# Minibinder mutations against a Thrips palmi protein

The target is the deoxynucleoside kinase-like protein of Thrips palmi.

Target sequence: MALAWLSRQPWYNKAAVKQPVIVYIEGNIGVGKSTLLKKLEEKGYLVVQEPVSQWTNYHGINFLELYSQDMQKWAFTFQSMVLSTLWQTQLEAIQQENPVIIAERSLHSVVKMFAKTQKDAGFMNEEQYVLLDNTAKTMVSQYKRKEYFIYLRGSATTAYQRIQQRARDEENTLSKDYIQQLHLILDNWMENEPGLHAVVDATGSPETVQQQVIEALGQLPS

Starting binder: MTVYEQIFELEEMVKNGASKEELFKKAKEIFKDAVEDDDGEENDKFFAIQKASYLVMKGIKKKNQ

Here is the predicted structure of the unmutated complex.
């Protein structure tokens, strides 16, 4: 076993050697998550990113195009394909046997945020949602890893807050509610997620955010 | 124009009552740009696709009422 090499890696925690983990980085659009993940990878962390290229070429099928032509018809199928591709990508990383894997996003967010909002809008029924939810749980159970979440919170919310302050007394509140719904669902999920390890203020500089995440990774339980 | 700015445009289109055809066309542009963006904002791609999808669904549902 290459313990000497592992002990020199920045993500290594001696207490975690026998308890392999997966750490999900969750965050809203515009919080700089891709920049953070690139920096972590440069520092030697094993990072698993979303397999977006497969959504236009899943075994020769462009499911994103099909979905864009008729979203109500394809909503369940598209989310199923997203779930499957994310799962396959994370499973491949798990086979590398690193004690810590950092994943850009969890299968849980596909269900709890995106399938949930499609169901609430009437584009997916309750039976389809229940199937996706239980499928994701079964898929994740195959990881055989302790799951932790790091939530990058703030920059998209701050931008919306600034817009609201400037537009006070001007705007239809219904339109603003639609803009914020995914943000609110993410906040509520994270507040109630037992695997939440850290909330990082994403409004800081990229260097500050990176340092806070690295500190959080060093504090993972044994 | 960033994918983030395009999502703001889509939101304005929904607010202004854009047709189903206009909403689908804008969403297809966002999806294409999200997938093809080389800037290292790959984390935002999934969220952008889902948020654009959500806005289109709400815009269509609003017009059907």
């Amino acid at each position: 076993m290459a313990l000497a090499w592992l002990s020199r890696q920045p993500w290594y925690n001696k207490a975690a050697v026998k308890q392999p983990v997966i750490v999900y980085i969750e965050g809203n659009i515009g919080v700089g998550k891709s920049t953070l993940l690139k920096k972590l990878e440069e520092k030697g962390y094993l990072v698993v990113q979303e397999p977006v290229s497969q959504w236009t070429n899943y075994h020769g099928i462009n499911f994103l195009e099909l979905y864009s032509q008729d979203m109500q018809k394809w909503a369940f199928t598209f989310q199923s394909m997203v779930l499957s591709t994310l799962w396959q990508t994370q499973l491949e990383a798990i086979q590398q046997e690193n004690p810590v894997i950092i994943a850009e996003r969890s299968l849980h967010s596909v269900v709890k945020m995106f399938a949930k909002t499609q169901k609430d809008a009437g584009f997916m029924n309750e039976e389809q949602y229940v199937l996706l939810d239980n499928t994701a749980k079964t898929m994740v159970s195959q990881y055989k890893r302790k799951e932790y979440f790091i939530y990058l919170r703030g920059s998209a919310t701050t931008a919306y807050q600034r817009i609201q302050q400037r537009a006070r007394d001007e705007e239809n509140t219904l339109s603003k509610d639609y803009i914020q719904q995914l943000h609110l669902i993410l906040d509520n999920w994270m507040e109630n997620e037992p695997g939440l390890h850290a909330v990082v203020d994403a409004t800081g500089s990229p260097e500050t955010v990176q340092q806070q995440v690295i500190e959080a990774l060093g504090q993972l339980p044994s | 124009m960033t994918v983030y700015e395009q999502i703001f445009e889509l939101e304005e289109m929904v607010k202004n009552g854009a047709s189903k055809e206009e909403l689908f066309k804008k969403a297809k542009e966002i999806f294409k740009d999200a997938v093809e963006d080389d800037d290292g904002e790959e984390n935002d791609k999934f969220f952008a696709i889902q948020k654009a999808s959500y806005l289109v669904m709400k815009g269509i549902k609003k017009k059907n009422q």

All structures and binding effects here are computed predictions that would need testing by experiment.

## Lysine 15 to tyrosine, phenylalanine 24 to methionine, phenylalanine 47 to tyrosine

Q: What comes of one mutation in each binder helix?

A: Predicted binding is essentially unchanged, so the starting design remains the parent, the best so far. As the pose shifts, position 15 trades a salt bridge with target Glu171 for packing against Leu174 and Tyr178. Met24 meets target Gln69 instead of Met71, and Tyr47 adds a hydrogen bond to target Asn28. These exchanges may cancel out.

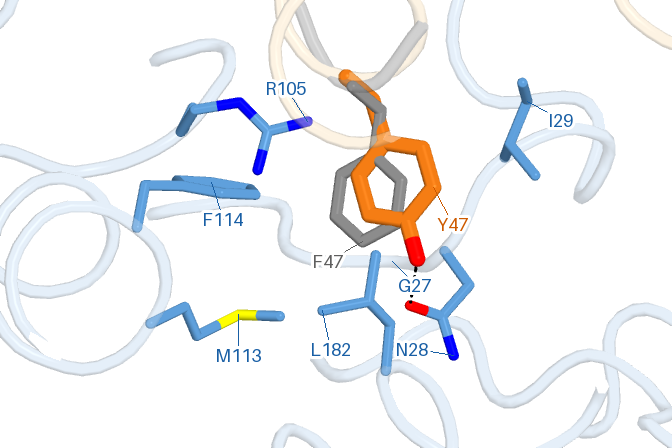
Phenylalanine 47 to tyrosine near target Asn28, Ile29 and Phe114, with the old side chain gray, the new orange and target residues blue. Dashes in these pictures mark polar contacts in a single prediction; the text follows the consensus of the predictions, so the two can differ.

## Phenylalanine 31 to isoleucine, asparagine 43 to aspartate, aspartate 44 to proline

Q: What if helix 2 and the following loop change together?

A: Predicted binding is reduced, and no reliable pose emerges. In the parent, Phe31 rests against target Leu64, Tyr67 and Met71, while Asn43 and Asp44 hydrogen-bond to target Lys33 and Gly30, respectively. Isoleucine may cover less surface, and proline may constrain the loop.

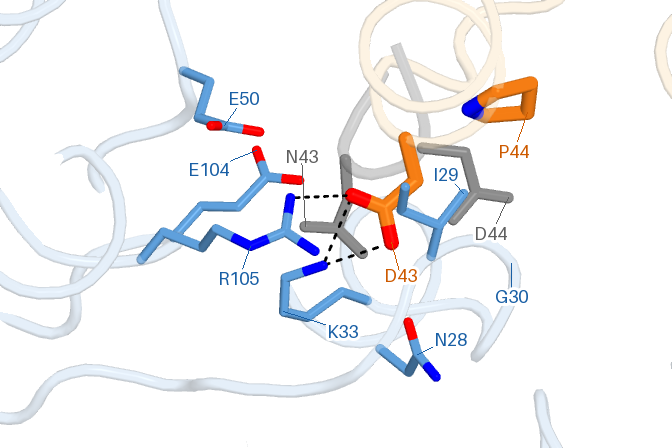
Asparagine 43 to aspartate and aspartate 44 to proline, near target Gly30 and Lys33.

## Phenylalanine 24 to asparagine, phenylalanine 31 to tryptophan

Q: How does helix 2 take one polar side chain and one larger ring?

A: This is a poorer predicted binder, with an uncertain pose. Both phenylalanines contact target Met71, a nonpolar neighbor that asparagine may suit poorly and tryptophan may crowd.

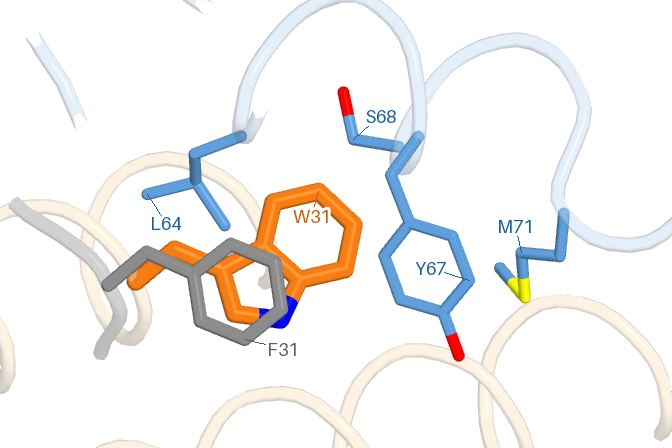
Phenylalanine 31 to tryptophan, near target Leu64, Tyr67 and Met71.

## Glutamate 41 to serine, phenylalanine 46 to leucine

Q: What do smaller side chains do in the loop and helix 3?

A: They bring a predicted loss and no dependable pose. The parent's Glu41 bonds to target Ser34 through its backbone, which serine also offers. Suspicion therefore falls on removing the Phe46 ring from among target Trp55, Val82 and Phe114, though neither mutation is tested alone.

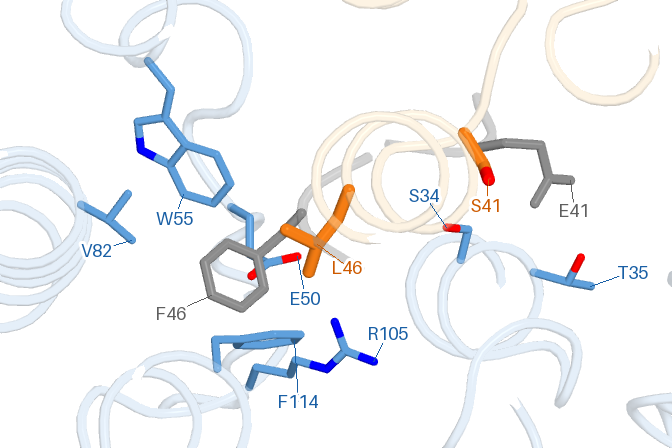
Phenylalanine 46 to leucine and glutamate 41 to serine, with target Trp55, Phe114 and Ser34.

## Phenylalanine 47 to aspartate, isoleucine 49 to valine

Q: What if helix 3 swaps a ring for an acid and trims a nearby side chain?

A: The predicted gain is large, and this becomes the parent. Asp47 hydrogen-bonds to target Asn28, suggesting that a small polar group suits this spot. Val49 keeps target Trp55 and Leu64 and exchanges Phe78 for Phe114. The pose also shifts, letting binder Glu11 bond to the target backbone at Tyr178 and Ile179. Neither mutation can take sole credit.

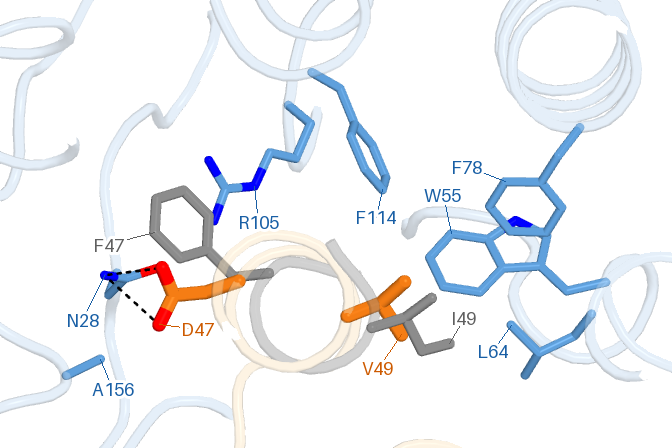
Phenylalanine 47 to aspartate and isoleucine 49 to valine, with target Asn28, Trp55 and Leu64.

## Glutamine 50 to methionine, leucine 55 to isoleucine

Q: How does helix 3 respond to replacing an amide and moving a branch?

A: The variant is predicted to bind far more weakly and cannot be placed reliably. The parent's Gln50 lies against target Met113 and Phe114, and Leu55 against target Tyr178 and Ile179. Altered shapes may disturb this fit, but the contacts offer no clear explanation.

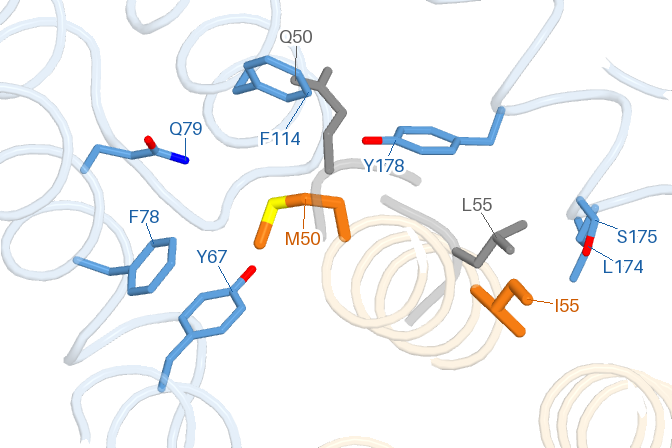
Glutamine 50 to methionine and leucine 55 to isoleucine, with target Gln79, Phe114 and Tyr178.

## Tyrosine 54 to asparagine, methionine 57 to phenylalanine

Q: What if an aromatic ring moves one turn along helix 3?

A: A large predicted loss follows, with the pose unresolved. Asparagine is probably too short to replace Tyr54, which touches target Tyr178 and Leu182 and hydrogen-bonds to Gln181. A rigid ring may also fit less well than Met57 beside target Gln118 and Phe123.

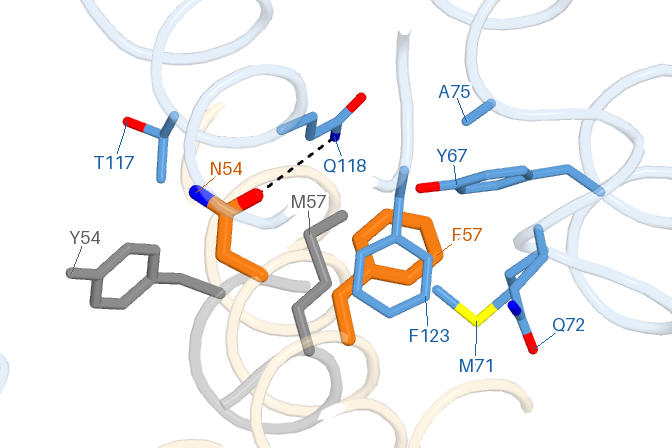
Methionine 57 to phenylalanine and tyrosine 54 to asparagine, with target Thr117, Gln118 and Phe123.

## Phenylalanine 8 to leucine, glutamate 41 to proline

Q: What about a smaller helix 1 side chain and a stiffer loop?

A: The pair is expected to reduce affinity. Leu8 meets target Ile163 instead of Tyr160 and Gln164. Pro41, lacking an amide hydrogen, only grazes the target, whereas Glu41 makes backbone hydrogen bonds with target Val31 and Gly32. Binder Asp44 also loses its salt bridge to target Arg105, suggesting a loosened loop.

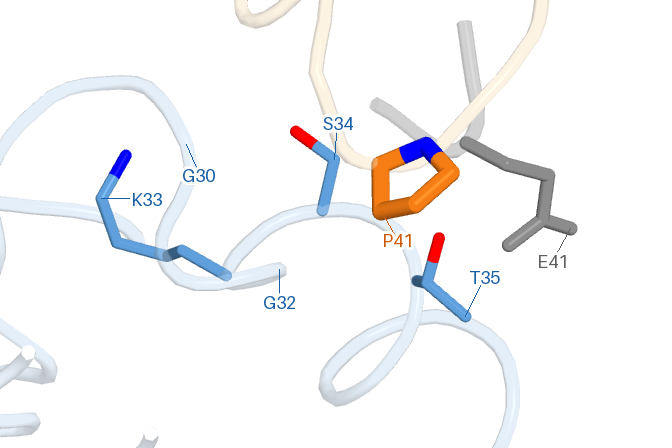
Glutamate 41 to proline, near target Gly30, Gly32 and Thr35.

## Glutamate 11 to aspartate, phenylalanine 24 to lysine

Q: What follows from shortening an acid in helix 1 and adding a charge to helix 2?

A: Predicted binding is sharply reduced, with no trustworthy pose. Aspartate may fall short of the target backbone at Tyr178 and Ile179, which Glu11 reaches. Lysine puts a charge where Phe24 leans on target Gln69 and Met71.

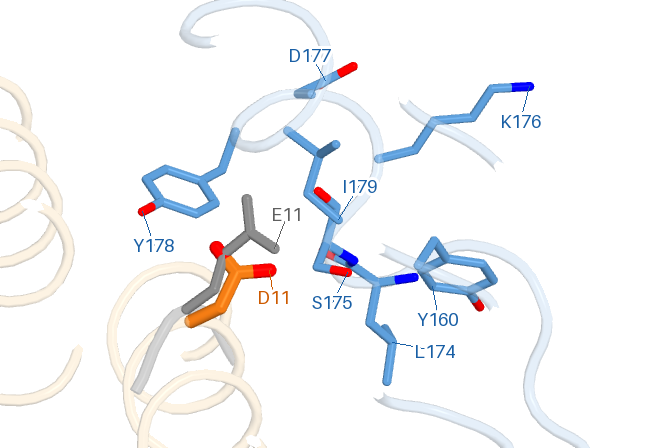
Glutamate 11 to aspartate, near target Asp177, Tyr178 and Ile179.

## Aspartate 47 to glycine, tyrosine 54 to histidine

Q: How does helix 3 fare with one side chain removed and one ring shrunk?

A: It makes a much poorer predicted binder, of uncertain placement. Glycine has no side chain to bond with target Asn28 and may destabilize the helix. Histidine probably covers less of target Tyr178 and Leu182 than tyrosine does.

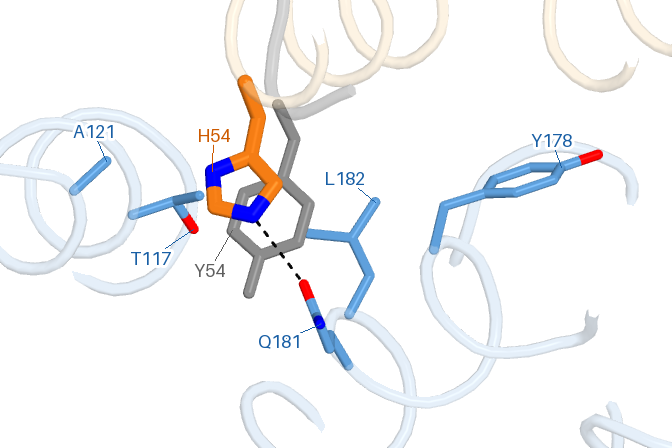
Tyrosine 54 to histidine, near target Tyr178, Gln181 and Leu182.

## Phenylalanine 24 to methionine, glutamate 42 to valine, lysine 51 to phenylalanine

Q: What if the loop and helix 3 each shed a charge while helix 2 takes methionine?

A: Predicted binding is improved, and all three mutations pass to the new parent. In a shifted pose, Phe51 nestles against target Ile29, Phe114 and Leu182, nonpolar surroundings that plausibly suit a ring better than lysine. Met24 retains contact with target Met71, while Val42 has no consistent partner. Their separate contributions are unknown.

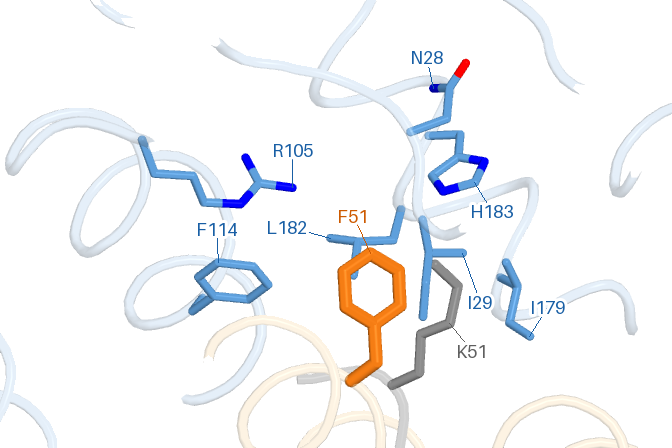
Lysine 51 to phenylalanine, near target Ile29, Phe114 and Leu182.

## Tyrosine 4 to serine, tyrosine 54 to arginine

Q: What happens when helices 1 and 3 each exchange a tyrosine?

A: The result is a large predicted loss, without a credible pose. Serine probably cannot reproduce the packing of Tyr4 against target Ile29 and Gly30. Arginine brings a flexible, charged chain where Tyr54 lays a ring against target Tyr178 and Leu182.

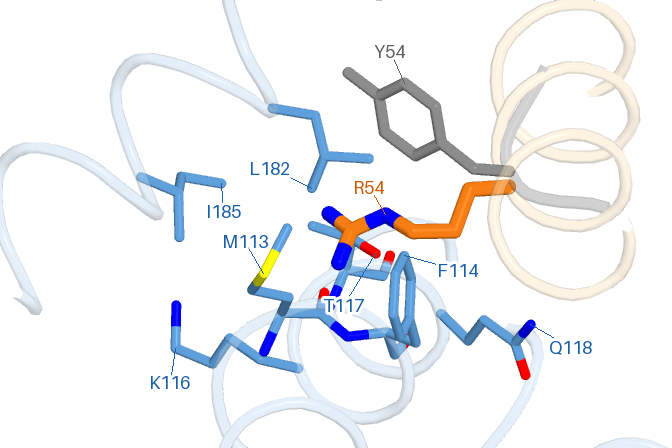
Tyrosine 54 to arginine, overlaid on the parent's pose near target Thr117 and Leu182.

## Glutamine 50 to methionine, methionine 57 to phenylalanine

Q: How do these helix 3 mutations behave as a pair?

A: They are expected to reduce affinity greatly. The pose shifts, Met50 meets target Ser84, and the hydrogen bond from Gln50 to target Gln79 is gone, suggesting that the amide matters. Phe57 finds no lasting contact, whereas Met57 touches target Tyr67, Met71, Gln118 and Phe123.

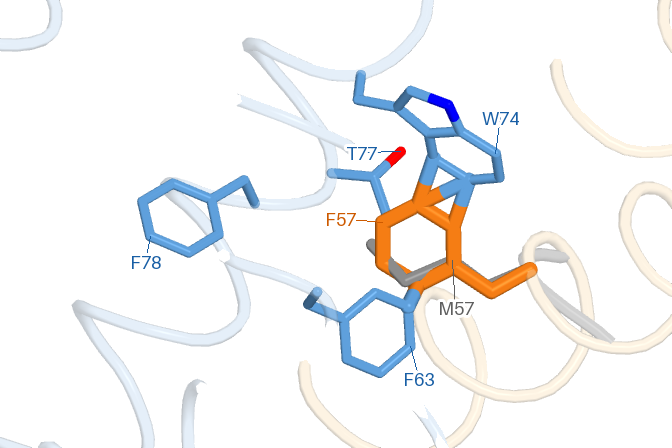
Methionine 57 to phenylalanine, with the parent overlaid on the new pose near target Phe63, Trp74 and Phe78.

## Glutamate 11 to leucine, methionine 24 to leucine, tyrosine 54 to asparagine

Q: What about leucines in helices 1 and 2, with asparagine in helix 3?

A: This design is predicted to bind much more weakly, and its pose is unclear. Leucine cannot make the side-chain hydrogen bonds that link Glu11 to the target backbone. Asn54 again removes the ring beside target Tyr178, and any effect of Leu24 near target Met71 cannot be separated out.

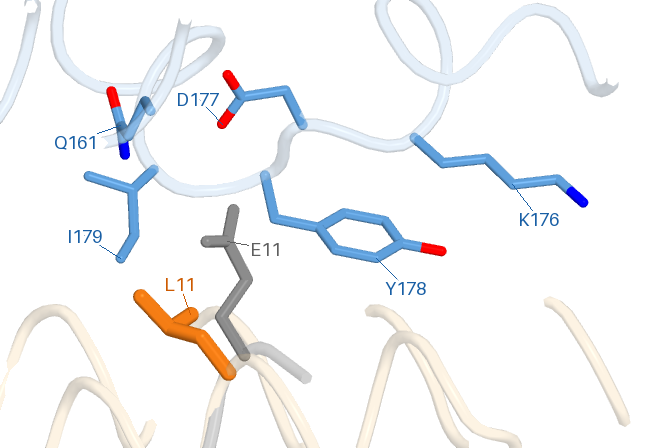
Glutamate 11 to leucine, overlaid on the parent's pose near target Asp177, Tyr178 and Ile179.

## Phenylalanine 46 to tyrosine, valine 49 to isoleucine

Q: What do an extra hydroxyl and an extra carbon do in helix 3?

A: They give a predicted gain, and this becomes the parent. Tyr46 keeps the ring's packing against target Trp55, Val82 and Phe114 and adds a hydrogen bond to Gln79. Ile49, the starting residue restored, reaches target Leu64 as well as Trp55 and Phe78. Both may help, as may a pose shift that rearranges the contacts of helix 1.

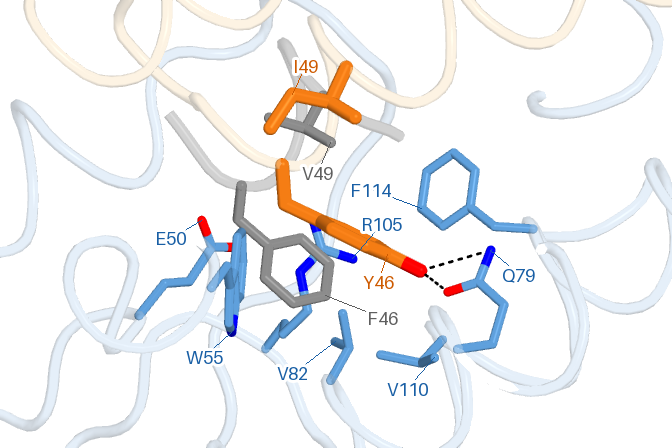
Phenylalanine 46 to tyrosine and valine 49 to isoleucine, with target Trp55, Gln79 and Phe114.

## Aspartate 44 to leucine, phenylalanine 51 to glutamine

Q: What if a loop position turns nonpolar and a helix 3 position turns polar?

A: Predicted binding is greatly reduced. The parent's Asp44 hydrogen-bonds to the target backbone from Gly32 to Ser34 and forms a salt bridge with Lys33. In the shifted pose, Leu44 merely rests on target Ile29. Gln51 only brushes target Tyr178 and Ile179, where Phe51 packs, so two anchors appear to weaken together.

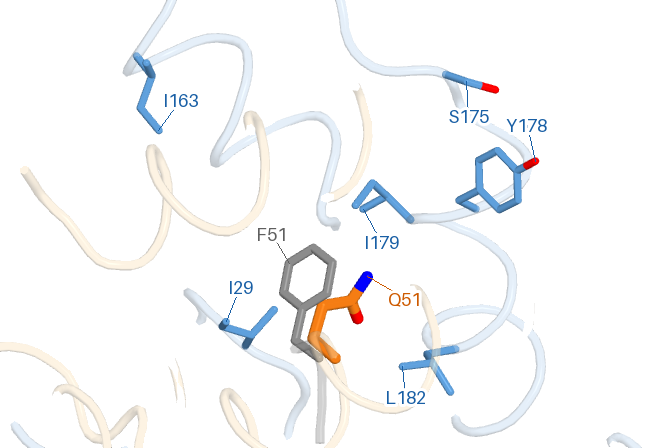
Phenylalanine 51 to glutamine, near target Ile29, Tyr178 and Ile179.

## What this target wants from a binder

The best design carries Met24, Val42, Tyr46, Asp47 and Phe51, and is predicted to bind far more tightly than the start.

Final binder: MTVYEQIFELEEMVKNGASKEELMKKAKEIFKDAVEDDDGEVNDKYDAIQFASYLVMKGIKKKNQ

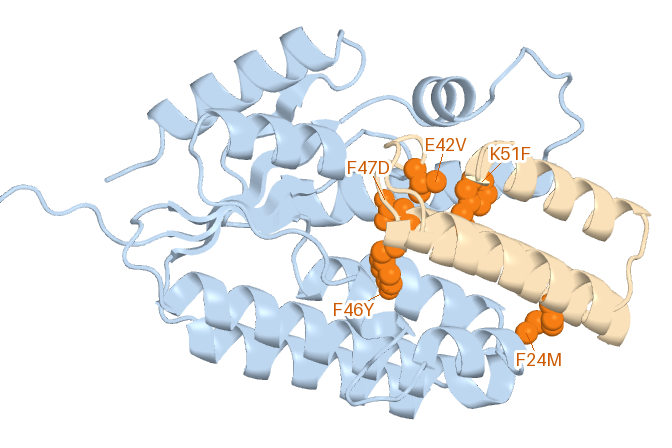
The final complex, with the target pale blue, the binder pale orange and side chains that differ from the start as orange spheres.

The predictions favor a helix 3 with aromatic rings at 46, 51 and 54: the first beside target Trp55 and Phe114, the others against Tyr178. They also favor a branched nonpolar residue at 49, glutamine at 50 to bond with target Gln79, and flexible methionine at 57. On helix 2, Met24 and Phe31 cover the region around target Met71.

Binder acids supply the polar anchors. Glu11 reaches the target backbone, now at Thr173 to Ser175, Asp44 holds the target loop near Gly32, and Asp47 pairs with target Lys33 and Arg105.

Because the mutations come in groups, advice on any one position is an inference. With that caveat, the predictions disfavor proline at binder positions 41 and 44, smaller or nonaromatic residues at 46, 51 and 54, methionine at 50, phenylalanine at 57, and shortening or removing the anchoring acids.